Nanobody variants against a DUF7793 domain-containing protein

Target, a DUF7793 domain-containing protein from Bacteroidota: MSIYPNFKLCKTFPYGSIYKHDTRNIAMVVYAVDATIDLEEAQQIVQEVKSIVDINKNLFGVTMTLKGSTATEKARNFFANDKFSQEITKAMALVIHQLPQRLMLKIYLKFNKPKSPIKAFKSLSSAMNWINTIEHSLIKEHDEIYS

Starting nanobody: EVQLVESGGGLVQAGDSLRLSCTASGRSLSNAIMAWFRQAPGKEREFVSVILAANGATDYADSVRGRFSISADSAKNTVYLQMNSLKPEDTAVYYCAVVQDLEKAIWAFGLLRFHWGQGTQVTVSS

In silico complex, binder last:
Amino acid sequence: MSIYPNFKLCKTFPYGSIYKHDTRNIAMVVYAVDATIDLEEAQQIVQEVKSIVDINKNLFGVTMTLKGSTATEKARNFFANDKFSQEITKAMALVIHQLPQRLMLKIYLKFNKPKSPIKAFKSLSSAMNWINTIEHSLIKEHDEIYS
Amino acid sequence: EVQLVESGGGLVQAGDSLRLSCTASGRSLSNAIMAWFRQAPGKEREFVSVILAANGATDYADSVRGRFSISADSAKNTVYLQMNSLKPEDTAVYYCAVVQDLEKAIWAFGLLRFHWGQGTQVTVSS
Repeated sequence: MSIYPNFKLCKTFPYGSIYKHDTRNIAMVVYAVDATIDLEEAQQIVQEVKSIVDINKNLFGVTMTLKGSTATEKARNFFANDKFSQEITKAMALVIHQLPQRLMLKIYLKFNKPKSPIKAFKSLSSAMNWINTIEHSLIKEHDEIYS
Repeated sequence: EVQLVESGGGLVQAGDSLRLSCTASGRSLSNAIMAWFRQAPGKEREFVSVILAANGATDYADSVRGRFSISADSAKNTVYLQMNSLKPEDTAVYYCAVVQDLEKAIWAFGLLRFHWGQGTQVTVSS
């Protein structure tokens, strides 16, 4: 049963749950409280997301990070080098409930531009609004090329 | 792993200056993001200032911009907060915070590893 509007629960792990948007090519990972993501968990997350999305369409990602969740150095290295996330995912919205984490990431991104658009949000609603903006920008860019 | 010790707090008069220090031990902070937060009684912890160790970039909360200055001394593994023109509203416990490997952490889909100090009290009387 999904408690997130317009998202269907696809898979549950001890460290979190993975959702797919009902009608759009958007995957969402919700990390459990106090989850520790090691290499194996990171690999499982990417594999499950690949299995539920359409790689032939613009793909967007959402993550939801709760209190106490963290990734080990091996997991962080895996995600940092994962070409699926960096090359196929058009944008990544990070819903971070903890204020210090949101602020630190926001300030980092002000001075350091990532390869793929990444932005932090307080709520799923604001994250979805931002994804809409990116999606509309991609449609406009496509129309300009083919006009 | 990383341990943070704040110092330099105290009781001062409005208009005075204080310099807070936060010394890290355990690991080098060469690629860390170092920040100051504060928490007044009955309020949520709020952002004060940040410095990015790799390039020296800084930012400030609007309430302290122009009065506070953050800096770092990599040789001493220490971050400073120079607080000038202090106001009673600046009264709070000031916390040092560090995030290491943030460039890797954003690729970990927001799984940030935060380290906090114990806090140092700053009290500004009118």

The site is largely helical. The binder's CDR1, CDR2 and framework lie against the target helix carrying Pro100, Leu103, Met104, Ile107, Tyr108, Lys110 and Phe111. CDR3 meets that helix too and extends to target Tyr31, Ile37, the Ser69 to Ala71 loop, Arg76 and Phe79. Numbering is sequential along each chain and follows no antibody scheme.

All structures and binding outcomes here are predictions from a model, and none is an experimental measurement. Each variant is made by substituting binder residues in the incumbent, the best design so far.

1. Gly110Ala adds a methyl group in CDR3, where glycine only grazes target Thr65 and Leu94. By the model, binding is about as likely as before, and the starting design remains the incumbent. Alanine meets target Thr63, but the pose shifts and hydrogen bonds to target Asn77 and Thr63 disappear, so gains and losses may cancel.

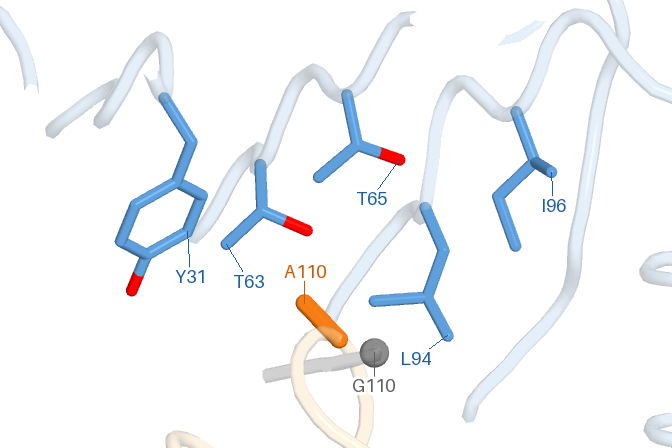
Gly110Ala near target Thr63, Thr65 and Leu94, with the old residue in gray, the new in orange and the target's residues in blue. These views use one predicted model apiece and draw its polar contacts as dashes; the text counts only contacts that most of the models share.

2. Leu111Tyr replaces a CDR3 leucine nestled among target Tyr31, Ile37, Ser69, Thr70 and Ala71. The model rates the variant less likely to bind, and it is dropped. Tyrosine touches target Thr65, Ser69 and Thr70 but leaves Tyr31, Ile37 and Ala71. Its length or polar hydroxyl probably fits poorly in the nonpolar part of this pocket.

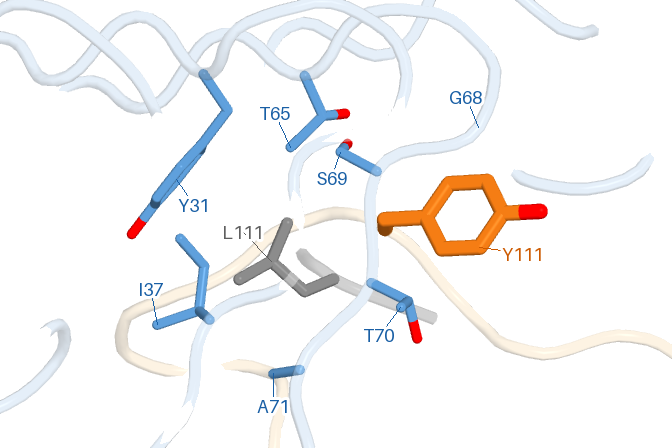
Leu111Tyr among target Tyr31, Ile37, Thr65, Ser69, Thr70 and Ala71.

3. Asp59Tyr/Glu103Val/Phe114Ser alters CDR2 and CDR3. Binder Asp59 forms a salt bridge with target Lys110, Glu103 skims target Tyr108, and Phe114 covers target Pro100, Gln101 and Met104. Binding is less likely by the model, so the incumbent stands. The tyrosine lies against target Ile107, Lys110 and Phe111, the valine meets target Arg76, and the serine hardly reaches the helix. Losing the charge pair or the hydrophobic cover could be responsible, but the effects are not separated.

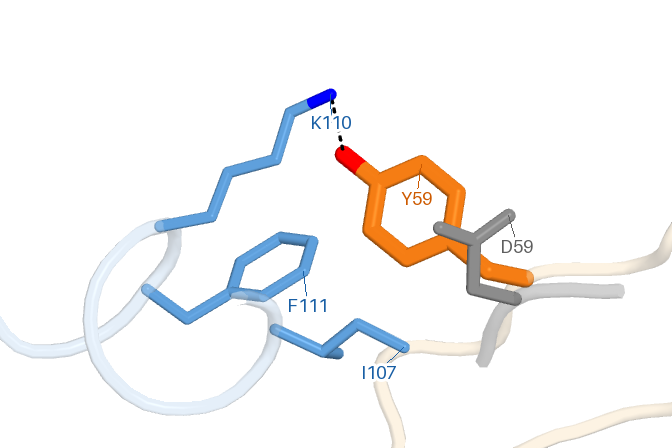
Asp59Tyr beside target Ile107, Lys110 and Phe111.

4. Val50Ile/Asp101Thr/Leu111Arg changes a CDR2 contact with target Ile107, a CDR3 salt bridge to target Arg76, and the leucine beside target Tyr31 and Ile37. This variant is far less likely to bind, by the model, and is discarded. It has no reliable predicted pose from which to read contacts. Placing a charge in the leucine's pocket is a plausible cause, though either of the other substitutions may contribute.

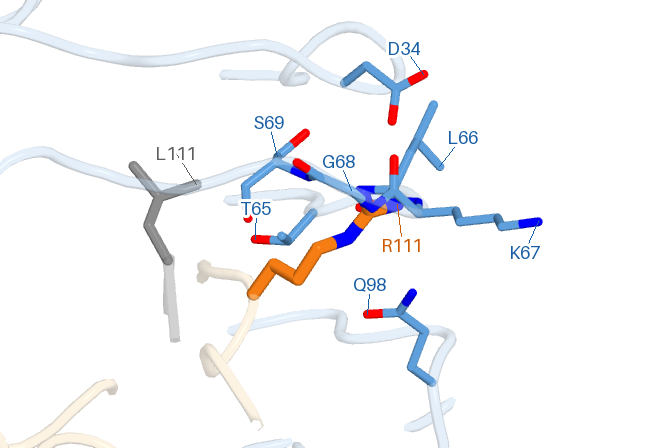
Leu111Arg, with the variant laid onto the earlier design's pose, near target Asp34, Thr65, Lys67 and Ser69.

5. Val99Ser puts a small polar side chain where CDR3 touches target Met104. The predicted likelihood of binding hardly moves, and valine stays. Serine makes no lasting target contact, and the salt bridge to target Arg76 goes, while binder Gln100 and Ala105 settle against that arginine. The loop seems able to compensate.

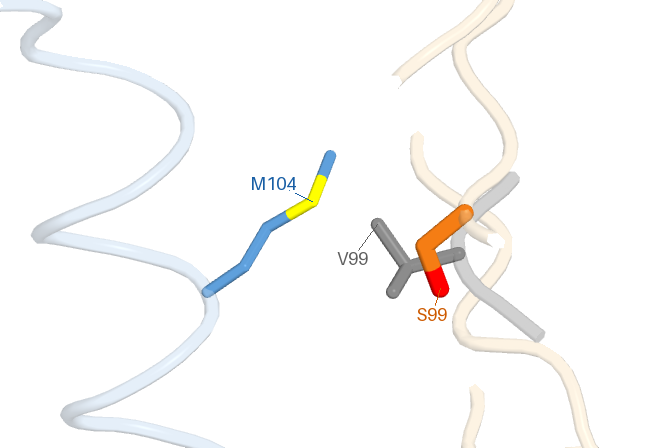
Val99Ser beside target Met104.

6. Leu111Phe brings an aromatic ring to the leucine's place between target Tyr31, Ile37 and the Ser69 to Ala71 loop. The model finds it about equally likely to bind, and the incumbent is kept. Phenylalanine retains the leucine's partners and adds target Thr65. Since a ring fits, tyrosine's difficulty in variant 2 probably comes from its hydroxyl.

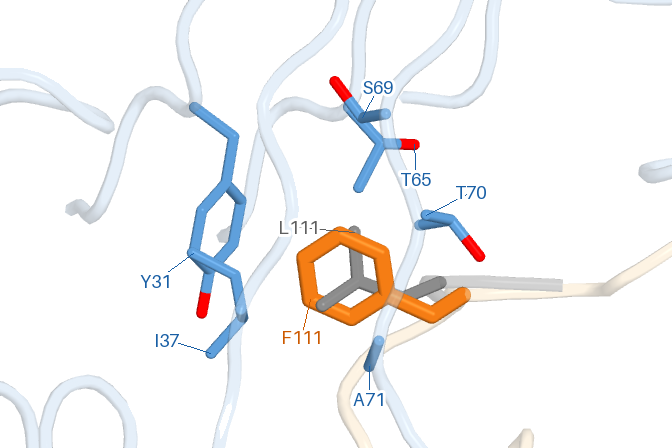
Leu111Phe among target Tyr31, Ile37, Thr65, Ser69, Thr70 and Ala71.

7. Trp107Arg replaces the CDR3 tryptophan resting against target Ala80, Gln86, Pro114 and Ile118. By the model, the chance of binding is much the same, so tryptophan remains. Arginine stays beside target Ala80 and hydrogen bonds to target Gln86 through both side chain and backbone. These polar contacts may make up for the lost nonpolar ones.

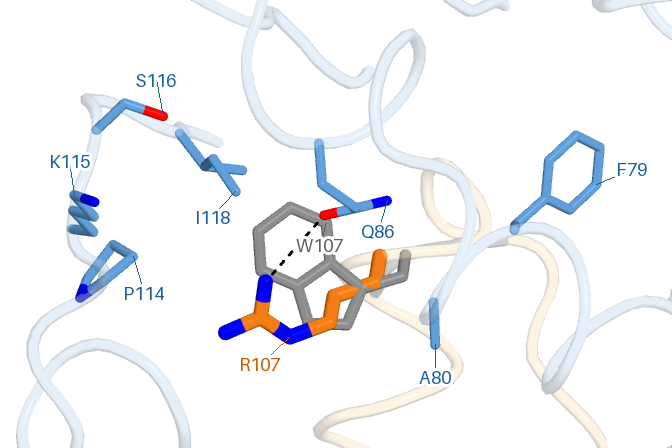
Trp107Arg near target Ala80, Gln86, Pro114 and Ile118.

8. Leu111Val/Arg113Ser/Phe114Tyr changes CDR3 at the pocket leucine, an arginine close to the like charge of target Arg76, and the ring over target Pro100, Gln101 and Met104. The model sees binding as roughly no more or less likely, and nothing is carried forward. Valine keeps the leucine's partners, serine hydrogen bonds to target Thr70, and tyrosine bonds to the backbone of target Gln101. Losses elsewhere, including contact with target Phe79, may offset these bonds.

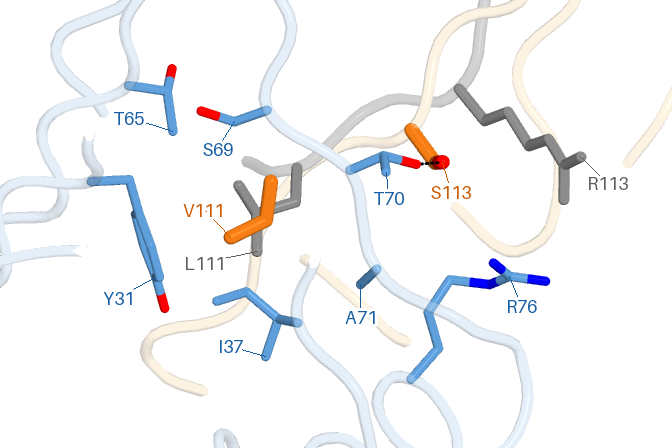
Leu111Val/Arg113Ser near target Tyr31, Ile37, Thr70 and Arg76.

9. Ala57Arg/Leu102Val/Phe114Leu changes a CDR2 alanine against target Phe111, a CDR3 leucine against target Leu105 and Tyr108, and the ring over target Pro100, Gln101 and Met104. The variant is more likely to bind, by the model, and becomes the incumbent. Arginine keeps target Phe111, valine keeps target Tyr108, and leucine keeps target Pro100 and Met104. Binder Asn55 gains a hydrogen bond to target Asn112, while binder Phe109 trades target Thr63 and Phe79 for Leu105. A better fit along the helix may explain the gain, but no single substitution can be credited.

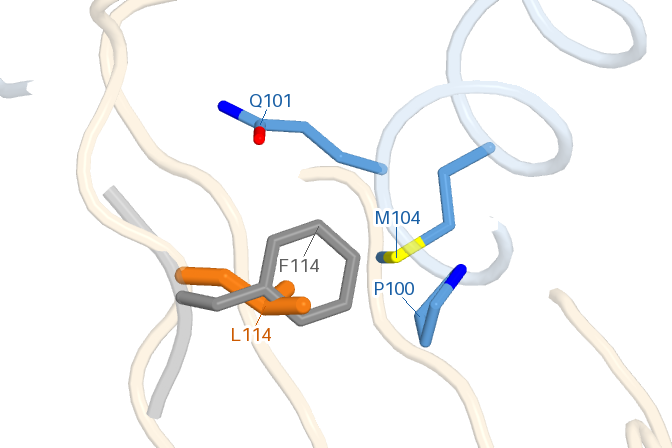
Phe114Leu beside target Pro100, Gln101 and Met104.

10. Ile106Met replaces a branched CDR3 side chain now touching target Leu105, Tyr108, Leu109 and Ile118. Binding is about as likely in the model as for the new incumbent, which stays. Methionine lies against target Ser85 instead, and binder Trp107 gains contacts with target Val29 and Tyr31. The loop apparently finds a comparable alternative arrangement.

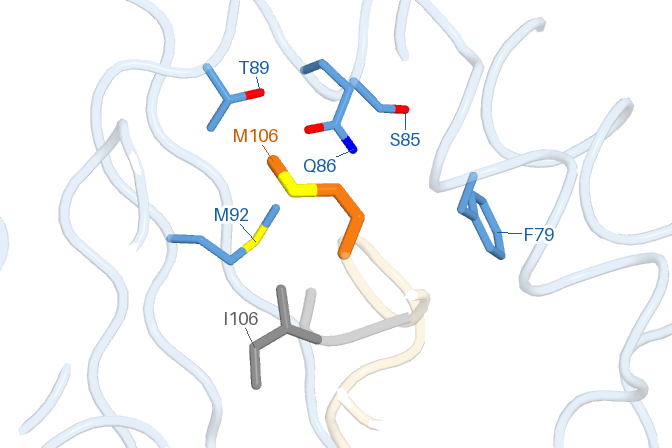
Ile106Met, with the old binder laid onto the new pose, near target Phe79, Ser85, Gln86 and Met92.

11. Leu111Pro alters the pocket leucine, whose backbone in this incumbent also hydrogen bonds to target Thr70 and Ala71. The model judges binding less likely, and leucine is retained. Proline still touches target Tyr31, Ser69 and Thr70, but those bonds and the contact with target Ile37 vanish. Its constrained backbone and missing amide hydrogen probably prevent pairing with the target loop.

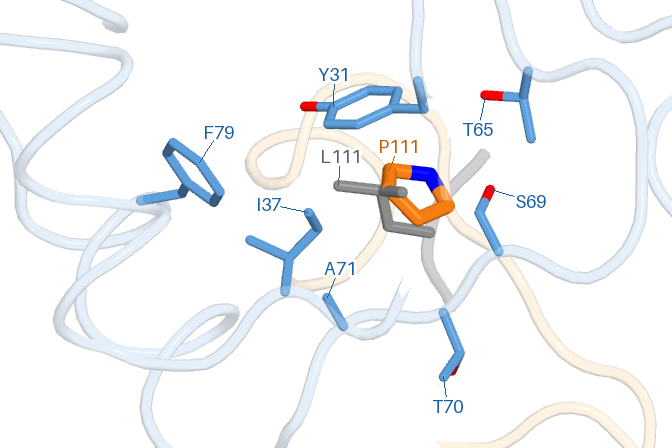
Leu111Pro among target Tyr31, Ile37, Ser69, Thr70 and Ala71.

12. Ile33Met lengthens a CDR1 side chain lying on target Met104 and Tyr108. By the model, this variant is more likely to bind, and it takes over as incumbent. Methionine keeps those neighbours and reaches target Ile107, while binder Leu114 gains target Gln101. A flexible, unbranched chain seems to cover this hydrophobic helix face more fully.

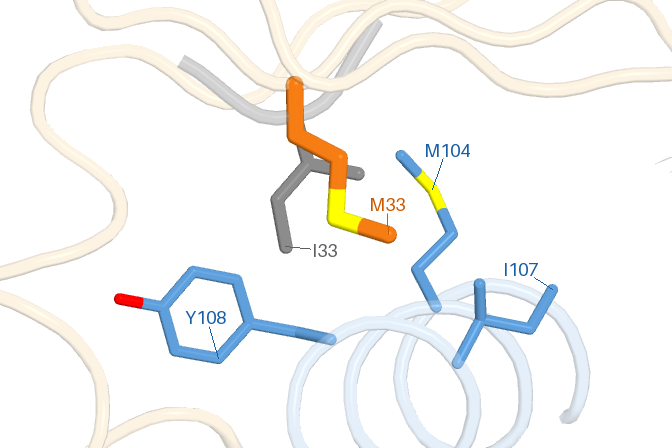
Ile33Met beside target Met104, Ile107 and Tyr108.

13. Ala108Ser adds a hydroxyl to the CDR3 residue against target Phe79. Binding becomes more likely in the model, and the substitution joins the incumbent. Serine touches the same phenylalanine, and binder Ile106 loses target Leu109. The contacts do not explain the improvement.

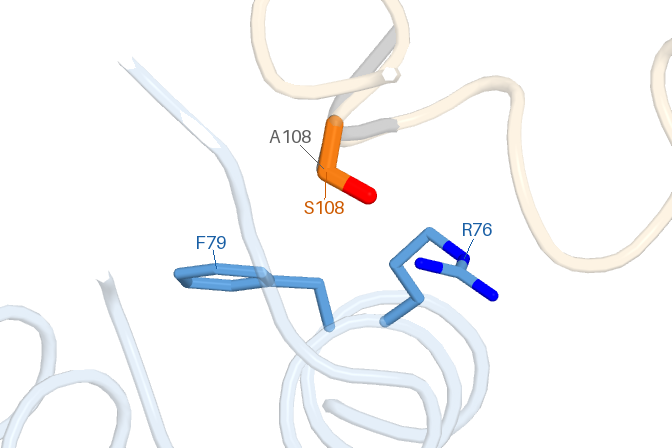
Ala108Ser near target Arg76 and Phe79.

14. Asp59Glu lengthens the CDR2 acid paired with target Lys110. The variant is about as likely to bind, by the model, so aspartate stays. Glutamate preserves the salt bridge and adds contact with target Ile107, suggesting that the charge pair tolerates either length.

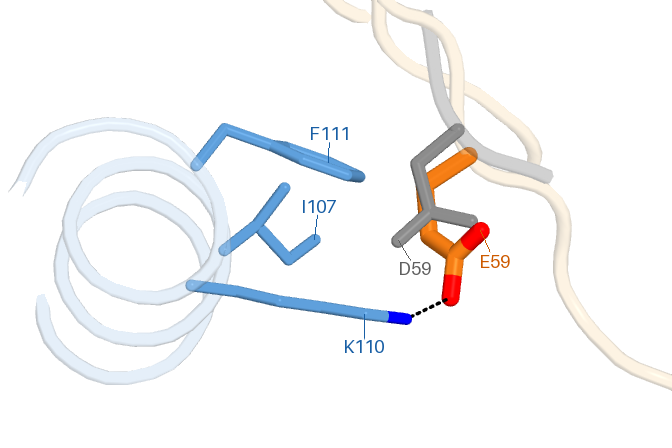
Asp59Glu beside target Ile107, Lys110 and Phe111.

15. Asp101Arg reverses a CDR3 charge that now sits near the similarly negative target Glu73. The model makes this variant far less likely to bind, and it is set aside. Arginine forms a salt bridge with target Glu73 but also approaches the positive target Arg76, and binder Trp107 and Phe109 lose target Met92 and Gln101, respectively. Repulsion or the added bulk may unsettle the loop enough to outweigh the new pair.

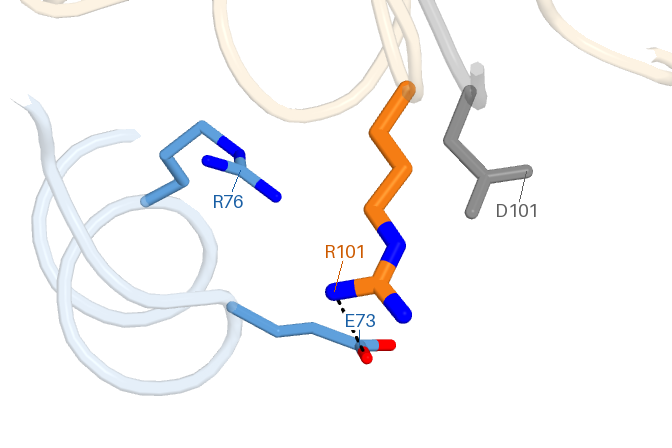
Asp101Arg near target Glu73 and Arg76.

16. Ile106Ser shrinks the CDR3 side chain touching target Tyr108 and Ile118. The result is less likely to bind, by the model, and isoleucine is kept. Serine only brushes the target, and binder Trp107 loses target Gln86 and Ile118, although binder Asp101 regains its salt bridge to target Arg76. With methionine tolerated earlier, this position appears to need nonpolar bulk more than a particular shape.

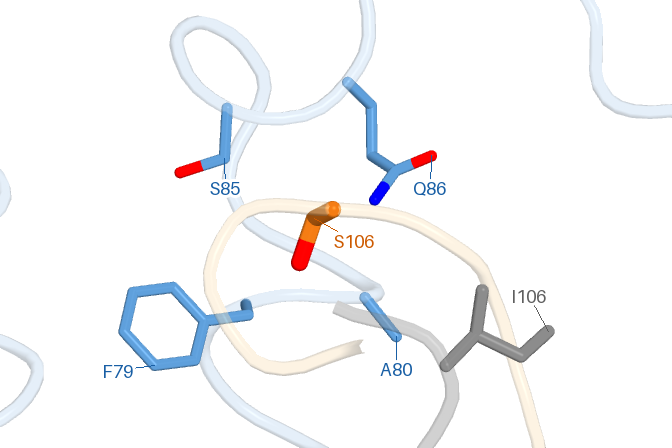
Ile106Ser, with the old binder laid onto the new pose, near target Phe79, Ala80, Ser85 and Gln86.

17. Phe109Tyr adds a hydroxyl to the CDR3 ring now lying against target Gln101, Met104 and Leu105. Binding comes out less likely in the model, and the incumbent holds. Tyrosine sits instead among target Thr63, Phe79, Ser85 and Met92, hydrogen bonding to Ser85 and, through its backbone, to Thr63. The hydroxyl may draw the ring away from the helix, toward the patch it occupies in the starting design.

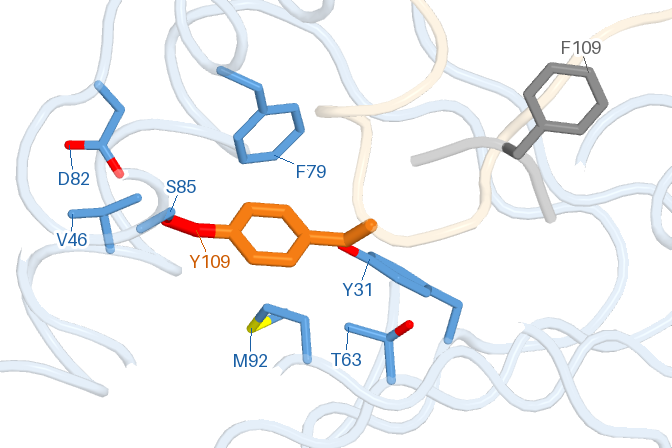
Phe109Tyr, with the old binder laid onto the new pose, near target Thr63, Phe79, Ser85 and Met92.

The best design is variant 13, which carries Ile33Met/Ala57Arg/Leu102Val/Ala108Ser/Phe114Leu. By the model, it is far more likely to bind than the starting nanobody, and its interface is predicted with confidence.

Final sequence: EVQLVESGGGLVQAGDSLRLSCTASGRSLSNAMMAWFRQAPGKEREFVSVILAANGRTDYADSVRGRFSISADSAKNTVYLQMNSLKPEDTAVYYCAVVQDVEKAIWSFGLLRLHWGQGTQVTVSS

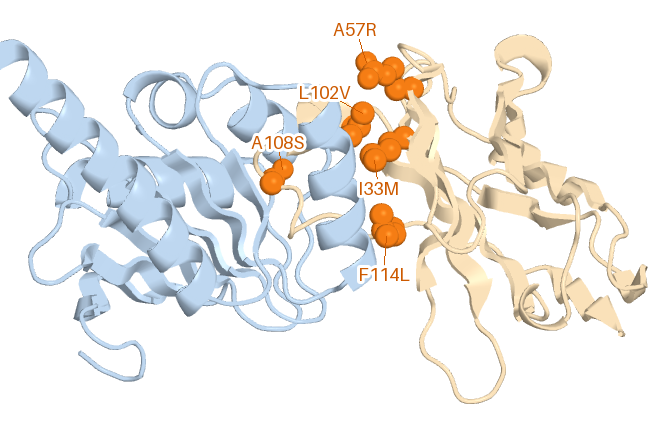
The whole final complex, with the target in pale blue, the binder in pale orange and side chains that differ from the start as orange spheres.

Against this target, the predictions favor broad nonpolar coverage of the helix from Pro100 to Phe111. Binder Met33, Val50, Leu52, Val102, Phe109 and Leu114 supply much of it, alongside the unvaried framework residues Phe37, Phe47 and Trp116. Either acid at binder position 59 pairs with target Lys110. Binder Met33 and Ser108 each help as single substitutions, whereas Arg57, Val102 and Leu114 are supported only as a group.

In CDR3, the predictions favor a hydrophobic side chain at position 111 to meet target Tyr31 and Ile37, on a backbone able to hydrogen bond with target Thr70 and Ala71. Leucine serves, and in the starting design so does phenylalanine, or valine alongside other changes. Binder position 106 prefers nonpolar bulk and 109 prefers phenylalanine to tyrosine, while 107 accepts arginine in the starting design. The predictions argue against tyrosine or proline at binder position 111, serine at 106, and especially arginine at 101, where pairing with target Glu73 also brings a positive charge close to target Arg76.